The target was the pyocin activator protein PrtN from Gammaproteobacteria.

Target sequence: MNRSTAEILVQRFGSPIVELTAICGDFFGMEEGQARRKAATNQLPVPTFRTGSQKSPWFVHIEDLAQLIDEQRAQAKRHHIGMAYAA

Starting nanobody, numbered sequentially along the chain: EVQLVESGGGLVQAGGSLRLSCAASGFTVSKNDMTWYRQAPGKEREWVAAILSSGLLVYADSVKGRFTISRDNSKNTVYLQMNSLKPEDTAVYYCNVLYRVSPRERRIYWGQGTQVTVSS

Computed backbone of the complex, before any changes:
Amino acid sequence: MNRSTAEILVQRFGSPIVELTAICGDFFGMEEGQARRKAATNQLPVPTFRTGSQKSPWFVHIEDLAQLIDEQRAQAKRHHIGMAYAA
Amino acid sequence: EVQLVESGGGLVQAGGSLRLSCAASGFTVSKNDMTWYRQAPGKEREWVAAILSSGLLVYADSVKGRFTISRDNSKNTVYLQMNSLKPEDTAVYYCNVLYRVSPRERRIYWGQGTQVTVSS
Repeated sequence: MNRSTAEILVQRFGSPIVELTAICGDFFGMEEGQARRKAATNQLPVPTFRTGSQKSPWFVHIEDLAQLIDEQRAQAKRHHIGMAYAA
Repeated sequence: EVQLVESGGGLVQAGGSLRLSCAASGFTVSKNDMTWYRQAPGKEREWVAAILSSGLLVYADSVKGRFTISRDNSKNTVYLQMNSLKPEDTAVYYCNVLYRVSPRERRIYWGQGTQVTVSS
């Protein structure tokens, strides 16, 4: 019985949303300043939003992050399988 | 106007059951993430359970197997069924909503809370 990626992430973070700066290093390979600038111009690989004033932090919804992770995993799996059979 | 009203709290003996309700107005519960939190005196608020707009149900490890979150869309209400209650479950229970205002803005609204007291 495998838990979905979204369920695992909600368990990890204790919330359906997570601050961008808490995940930008591990998931996007970005420092906080870079991640904030890309959020402000809507240039990150997941949607971002705020939960308050224009000075509040950027957040990512866990299901959007989970979808990105699942797609990256599926793409890597296809590449791995393709390499195993390549002549 | 977004409003949340919790009800169903009270005094119950250890091992008993209680059902909390979170009645919502000003938004549709099935289209937004709904979460239960609790806060015991002198402690930080802790996450208990969530029902996401996608239908995903998630529980904190401390309540898994004992608590069940659900919703009734015809009544625009979210429930928390609490079974096998322990004195450690004593807290004020709050529901909240992560309400979508616009594509890039969401708001978190809280209810006023309902007290649950579990006696030994």

Every structure and outcome described here was a computed prediction, not a laboratory measurement.

## Mutant 1: D33Y

D33Y appeared to have no effect on predicted binding. In the starting nanobody, the first reference, D33 of CDR1 lay against target P16 and hydrogen-bonded to target H61. With tyrosine the nanobody adopted a different pose, in which Y33 met target H61, E63 and D64 and hydrogen-bonded to the last of these. One arrangement had apparently been traded for another of similar merit, and the mutation was not kept.

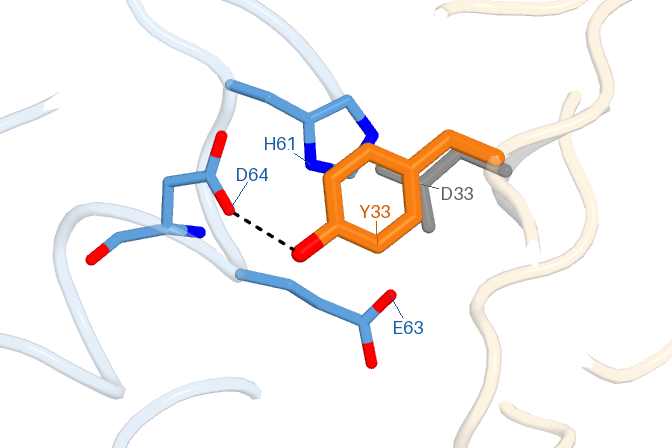
D33Y near target H61, E63 and D64, with the old binder laid onto the new pose, the old side chain in gray, the new one in orange and target residues in blue. Dashes in these pictures mark polar contacts in a single prediction; the description keeps to bonds found in a majority of the models.

## Mutant 2: E105A

When E105A was introduced, the computed verdict was no change. E105 in CDR3 only grazed target F49, R50 and G52, and alanine still brushed the first two. The carboxylate seemed to contribute little, and the reference stood.

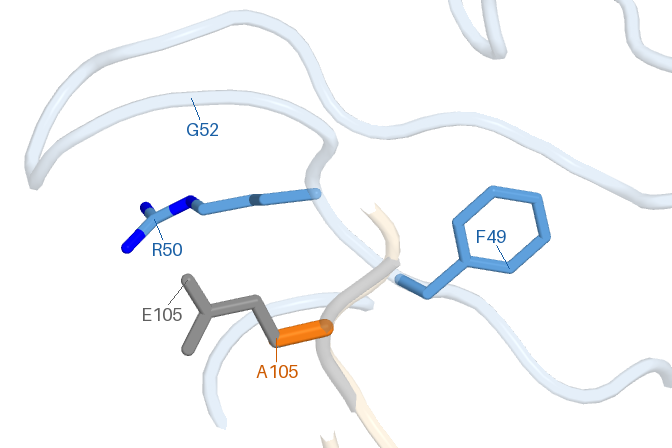
E105A beside target F49, R50 and G52.

## Mutant 3: D33M+L52K+Y59L+R104E

All told, the D33M+L52K+Y59L+R104E mutant was predicted to bind far more weakly, and it was discarded. In the reference, R104 of CDR3 hydrogen-bonded to the backbones of target A39, T48 and R50 and to the T48 side chain, while resting against target N42 and W58. Binder L52 in CDR2 lay on target P16 and E63, and binder Y59 skimmed target Q11.

The mutant could not be placed reliably, so its contacts were unknown. Glutamate cannot donate hydrogen bonds as arginine does, and lysine would have brought a charge beside the nonpolar ring of target P16, but no single mutation could be blamed.

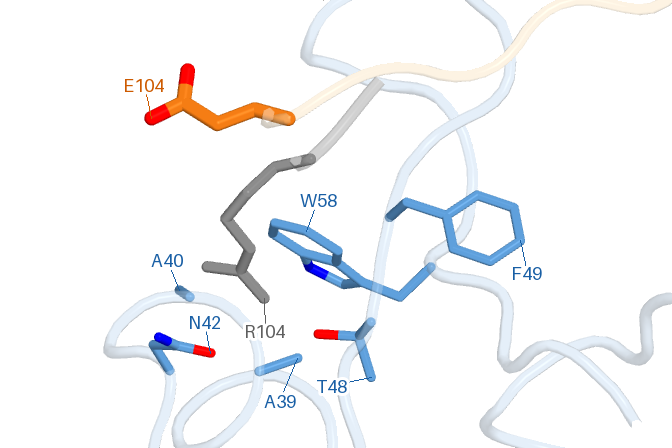
R104E, with the mutant laid onto the earlier pose, among target A39, N42, T48 and W58.

## Mutant 4: L52T+Y59S+R104F+E105V

L52T+Y59S+R104F+E105V appeared to impair modelled binding and was not retained. Binder F104 kept the main-chain hydrogen bond to target R50 but lost the arginine's contacts with target A39, N42, T48 and W58. Binder T52 gave up target P16 and hydrogen-bonded to target E63, while binder V105 remained marginal. The backbones of binder S59 and D61 gained bonds to target Q11. These gains may have been too small to offset the losses at position 104, although the effects could not be separated.

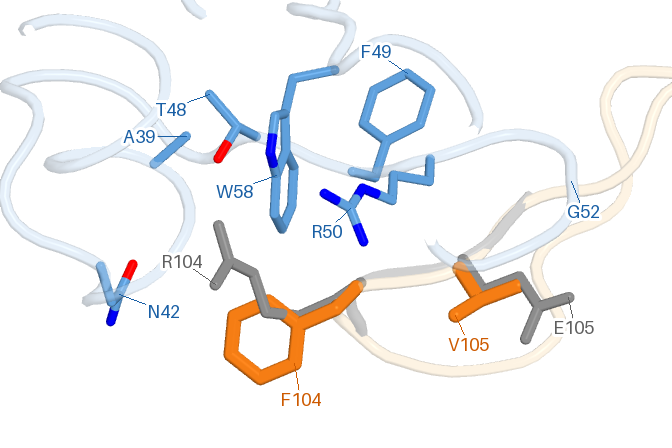
R104F and E105V with target A39, N42, T48, R50 and W58.

## Mutant 5: T35Y

With T35Y in place, the prediction was for impaired binding. The small threonine in CDR1 had scarcely reached target P16. Tyrosine made full contact with it, but binder L56 lost its contact with target E7. The bulky ring may have crowded the interface and disturbed the fit nearby, so that a new contact brought a net loss. Threonine stayed.

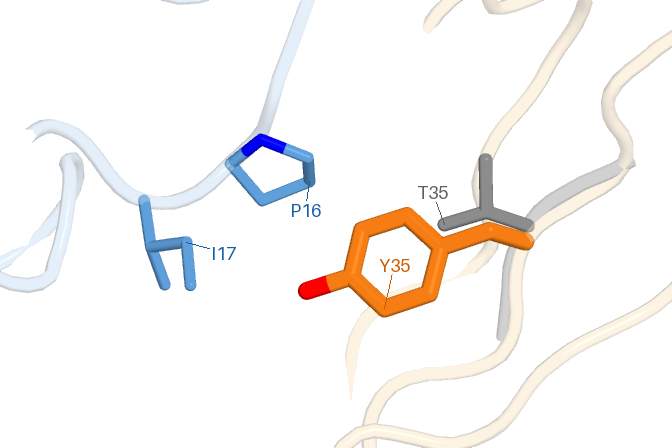
T35Y beside target P16 and I17.

## Mutant 6: V58I

Overall, the V58I mutant was expected to bind no differently. Like valine, isoleucine at this CDR2 position sat against E7 and V10 on a target helix, although binder L56 slipped away from target E7. The site seemed to tolerate a slightly larger branched hydrocarbon without rewarding it, and valine was retained.

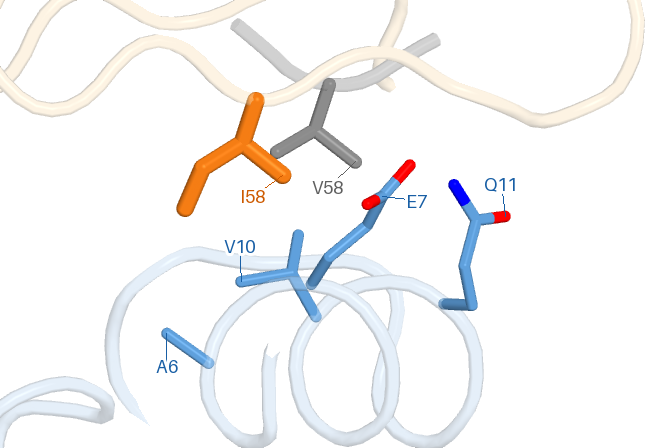
V58I against target A6, E7, V10 and Q11.

## Mutant 7: P103L

P103L appeared to leave predicted binding unchanged. The CDR3 proline had only glancing contact with target T48 and F49, and leucine found no lasting partner. Neither the rigidity of proline nor added hydrophobic surface seemed to matter much here. The mutation was not carried forward.

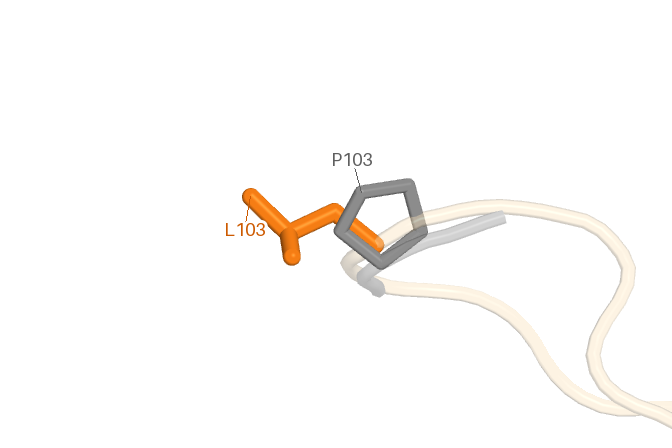
P103L, with no target residue close enough to be drawn.

## Mutant 8: D33N+R104H+R106Y+R107L

When D33N+R104H+R106Y+R107L was introduced, the computed verdict was severe impairment, and the reference was kept. Besides altering the CDR1 partner of target H61, the set replaced three CDR3 arginines. R104 had held its hydrogen-bond network, R106 had lain on target F49 and paired with the backbone of target R50, and R107 had just reached target T51. No dependable pose emerged. Histidine was probably too short to stand in for R104, but the cost of each mutation remained unresolved.

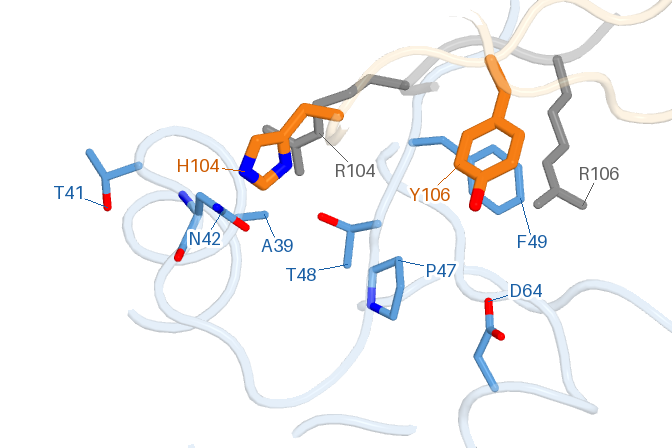
R104H and R106Y with target A39, N42, T48 and F49.

## Mutant 9: R106Y

Taken alone, R106Y was predicted to make the nanobody bind more strongly, and this mutant became the reference. Tyrosine lay against target F49 and kept the main-chain hydrogen bond to target R50, just as arginine had, so the contacts did not explain the gain. One possibility was that it helped to remove a long, positively charged side chain from the neighborhood of target R50. The same mutation had been part of the preceding set, showing that a poor combination can conceal a useful change.

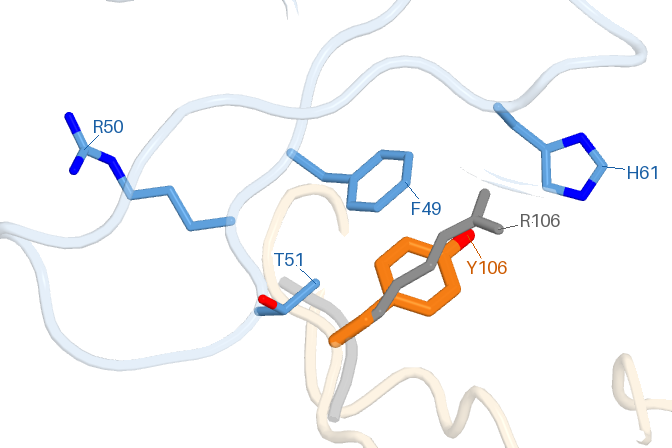
R106Y with target F49, R50, T51 and H61.

## Mutant 10: V58Q

V58Q appeared to impair predicted binding severely and was rejected. In the new reference, binder V58 rested on target V10, whereas glutamine reached both V10 and E7 of the target. The wider contact was probably of the wrong chemical kind, since an amide pressed against a hydrocarbon gives up water without receiving hydrogen bonds in return. The earlier tolerance of isoleucine fitted this reading.

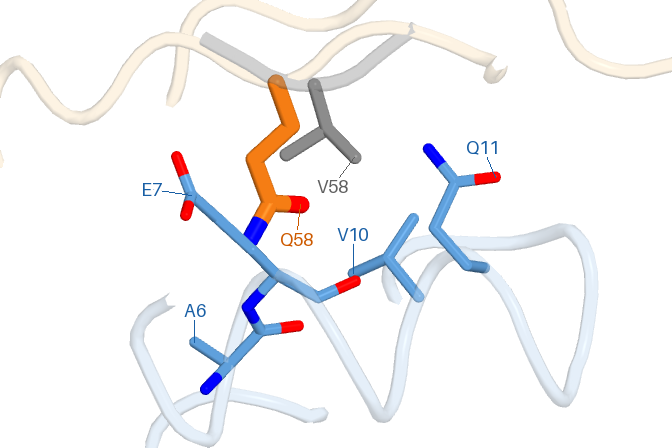
V58Q against target A6, E7, V10 and Q11.

## Mutant 11: Y59Q+V101I+S102G+E105Q

With Y59Q+V101I+S102G+E105Q in place, the prediction was for improved binding, and all four mutations joined R106Y in the reference. Where binder E105 had only skimmed the surface, Q105 lay against target R50 and hydrogen-bonded to the backbones of target R50 and G52. Unlike a carboxylate, an amide can donate hydrogen bonds to main-chain carbonyls.

Binder Q59 kept the backbone bond to target Q11 that Y59 had made in the previous reference, and binder I101 and G102, like their predecessors, had no stable contact. Elsewhere, framework D61 engaged target Q11 and binder R104 reached target F49. E105Q offered the most visible explanation, but it was never tested alone, so the credit belonged to the set.

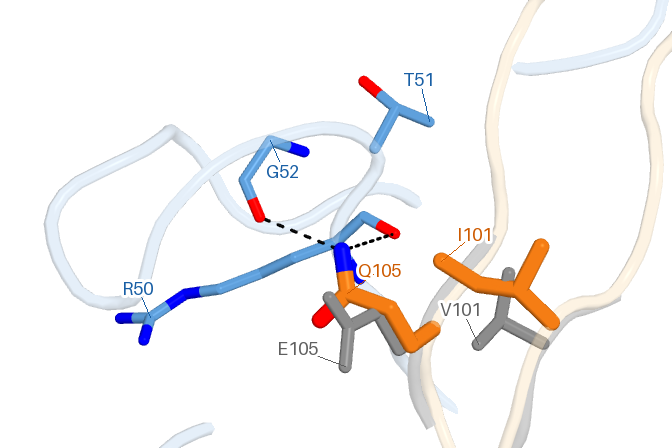
E105Q and V101I, shown with target R50, T51 and G52.

## Mutant 12: D33S+T35R+V58L+L98Y

All told, the D33S+T35R+V58L+L98Y mutant was computed to bind far more weakly and was dropped. In the reference, binder D33 and, faintly, T35 met target P16, binder V58 covered target E7 and V10, and L98 of CDR3 rested on target I17. The mutant had no trustworthy pose from which to read contacts. Arginine and tyrosine may have overfilled the nonpolar patch at target P16 and I17, though any of the four mutations could have contributed.

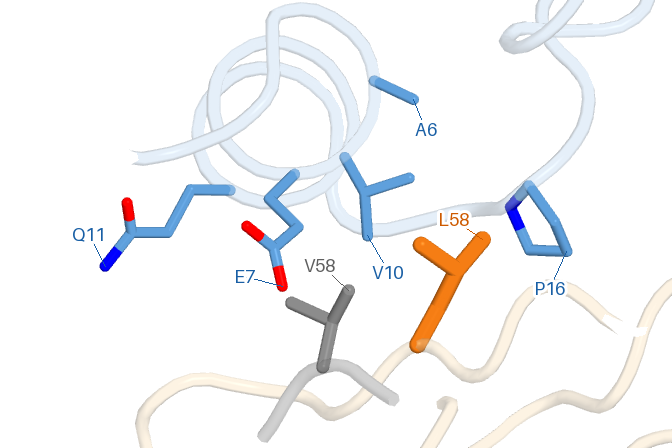
V58L with target A6, E7, V10, Q11 and P16.

## Mutant 13: S54K+L56Q+R104T+Q105E

S54K+L56Q+R104T+Q105E appeared to weaken modelled binding greatly, and the reference stood. In CDR3, T104 retained only the main-chain bond to target R50, and the return to E105 removed the glutamine's bonds to target R50 and G52. In CDR2, Q56 exchanged the leucine's contacts with target A6 and E7 for a hydrogen bond to target S4, while K54 bonded to target E63 through its own backbone. Binder D33 also left target P16 and came near the like charge of target E63. The large drop probably reflected damage to several loops at once.

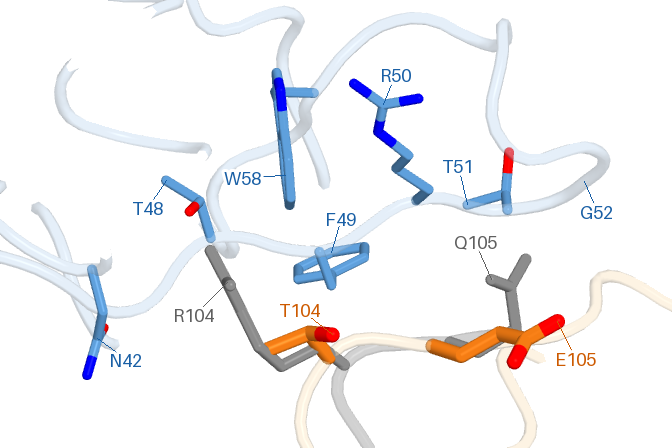
R104T and Q105E with target N42, T48, R50, G52 and W58.

## Mutant 14: D33V+V58S+Q59T+R104N

When D33V+V58S+Q59T+R104N was introduced, the computed verdict was impairment, and the set was not kept. Binder N104 still bonded to the backbones of target T48 and R50 but no longer reached target A39, N42, F49 or W58. Binder V33 stayed on target P16 without the bond to target H61, and binder S58 and T59 barely met the target helix at E7, V10 and Q11. Asparagine seemed to offer some of arginine's hydrogen bonding without its reach, although the loss could not be assigned to it alone.

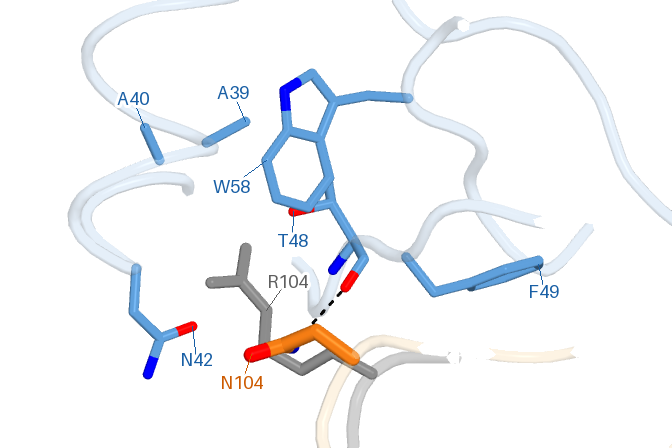
R104N among target A39, N42, T48, F49 and W58.

## Mutant 15: R104Y

The R104Y mutant was predicted to bind more weakly, so arginine stayed. Tyrosine preserved the main-chain bond to target R50 but lost the hydrogen bonds to target A39 and T48 and the contacts with target N42, F49 and W58. This single mutation isolated the value of the arginine side chain. Bulk and a hydroxyl were evidently no substitute for a long, flexible chain ending in a guanidinium group.

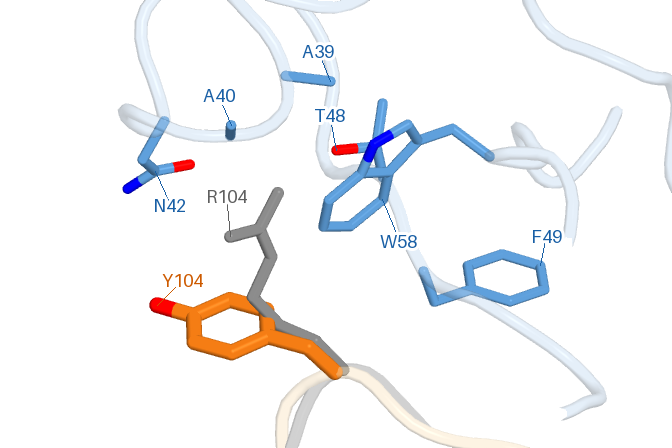
R104Y among target A39, N42, T48, F49 and W58.

## Mutant 16: Y106S

Y106S appeared to have no effect on predicted binding and was not adopted. Serine still touched target F49 and kept the backbone pairing with target R50. Meanwhile, framework K64 formed a salt bridge with target E7, and binder L98 reached target F49. The earlier gain at position 106 may therefore have owed more to losing arginine than to acquiring a ring, although the new contacts could also have compensated for the missing tyrosine.

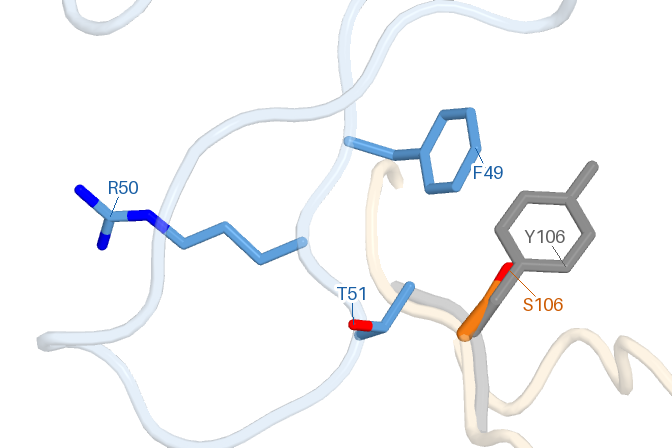
Y106S beside target F49, R50 and T51.

## The final design and the preferences of PrtN

The best design was mutant 11, which carried Y59Q+V101I+S102G+E105Q+R106Y. It was predicted to bind far better than the starting nanobody, through a confidently modelled interface.

Final sequence: EVQLVESGGGLVQAGGSLRLSCAASGFTVSKNDMTWYRQAPGKEREWVAAILSSGLLVQADSVKGRFTISRDNSKNTVYLQMNSLKPEDTAVYYCNVLYRIGPRQYRIYWGQGTQVTVSS

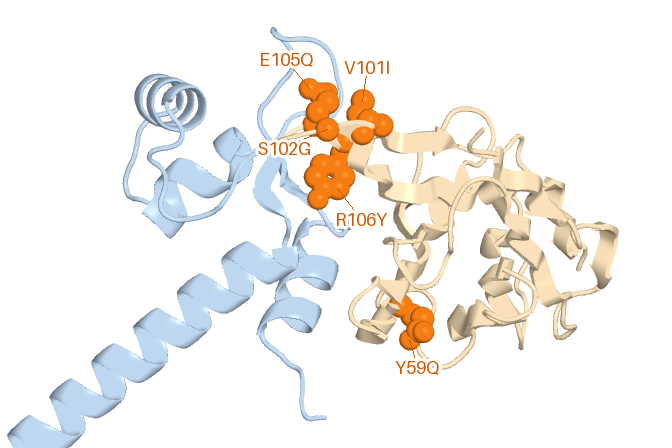
The whole final complex, with the target in pale blue, the binder in pale orange and the side chains that differ from the start as orange spheres.

The predictions favored a CDR3 that hydrogen-bonded to the target's backbone at A39, T48, R50 and G52. Arginine at binder position 104 was central, and every mutant lacking it fared worse. Glutamine suited position 105, though the evidence came from combined mutations. Position 106 paired through its main chain, with tyrosine preferred to arginine and serine later doing about as well as tyrosine.

The rest of the favored interface was largely nonpolar. Binder W47, L52, L56, V58 and L98 covered the target surface around A6, V10, P16 and I17, with valine or isoleucine suiting position 58. Polar contacts completed it, joining binder D33 to target H61, binder S54 to target E63, and binder Q59 and D61 to target Q11, with D61 also forming a salt bridge to target R3. The changes to avoid, by these predictions, were replacing binder R104, putting a polar amide at position 58 or a bulky ring at position 35, and altering several established contacts at once.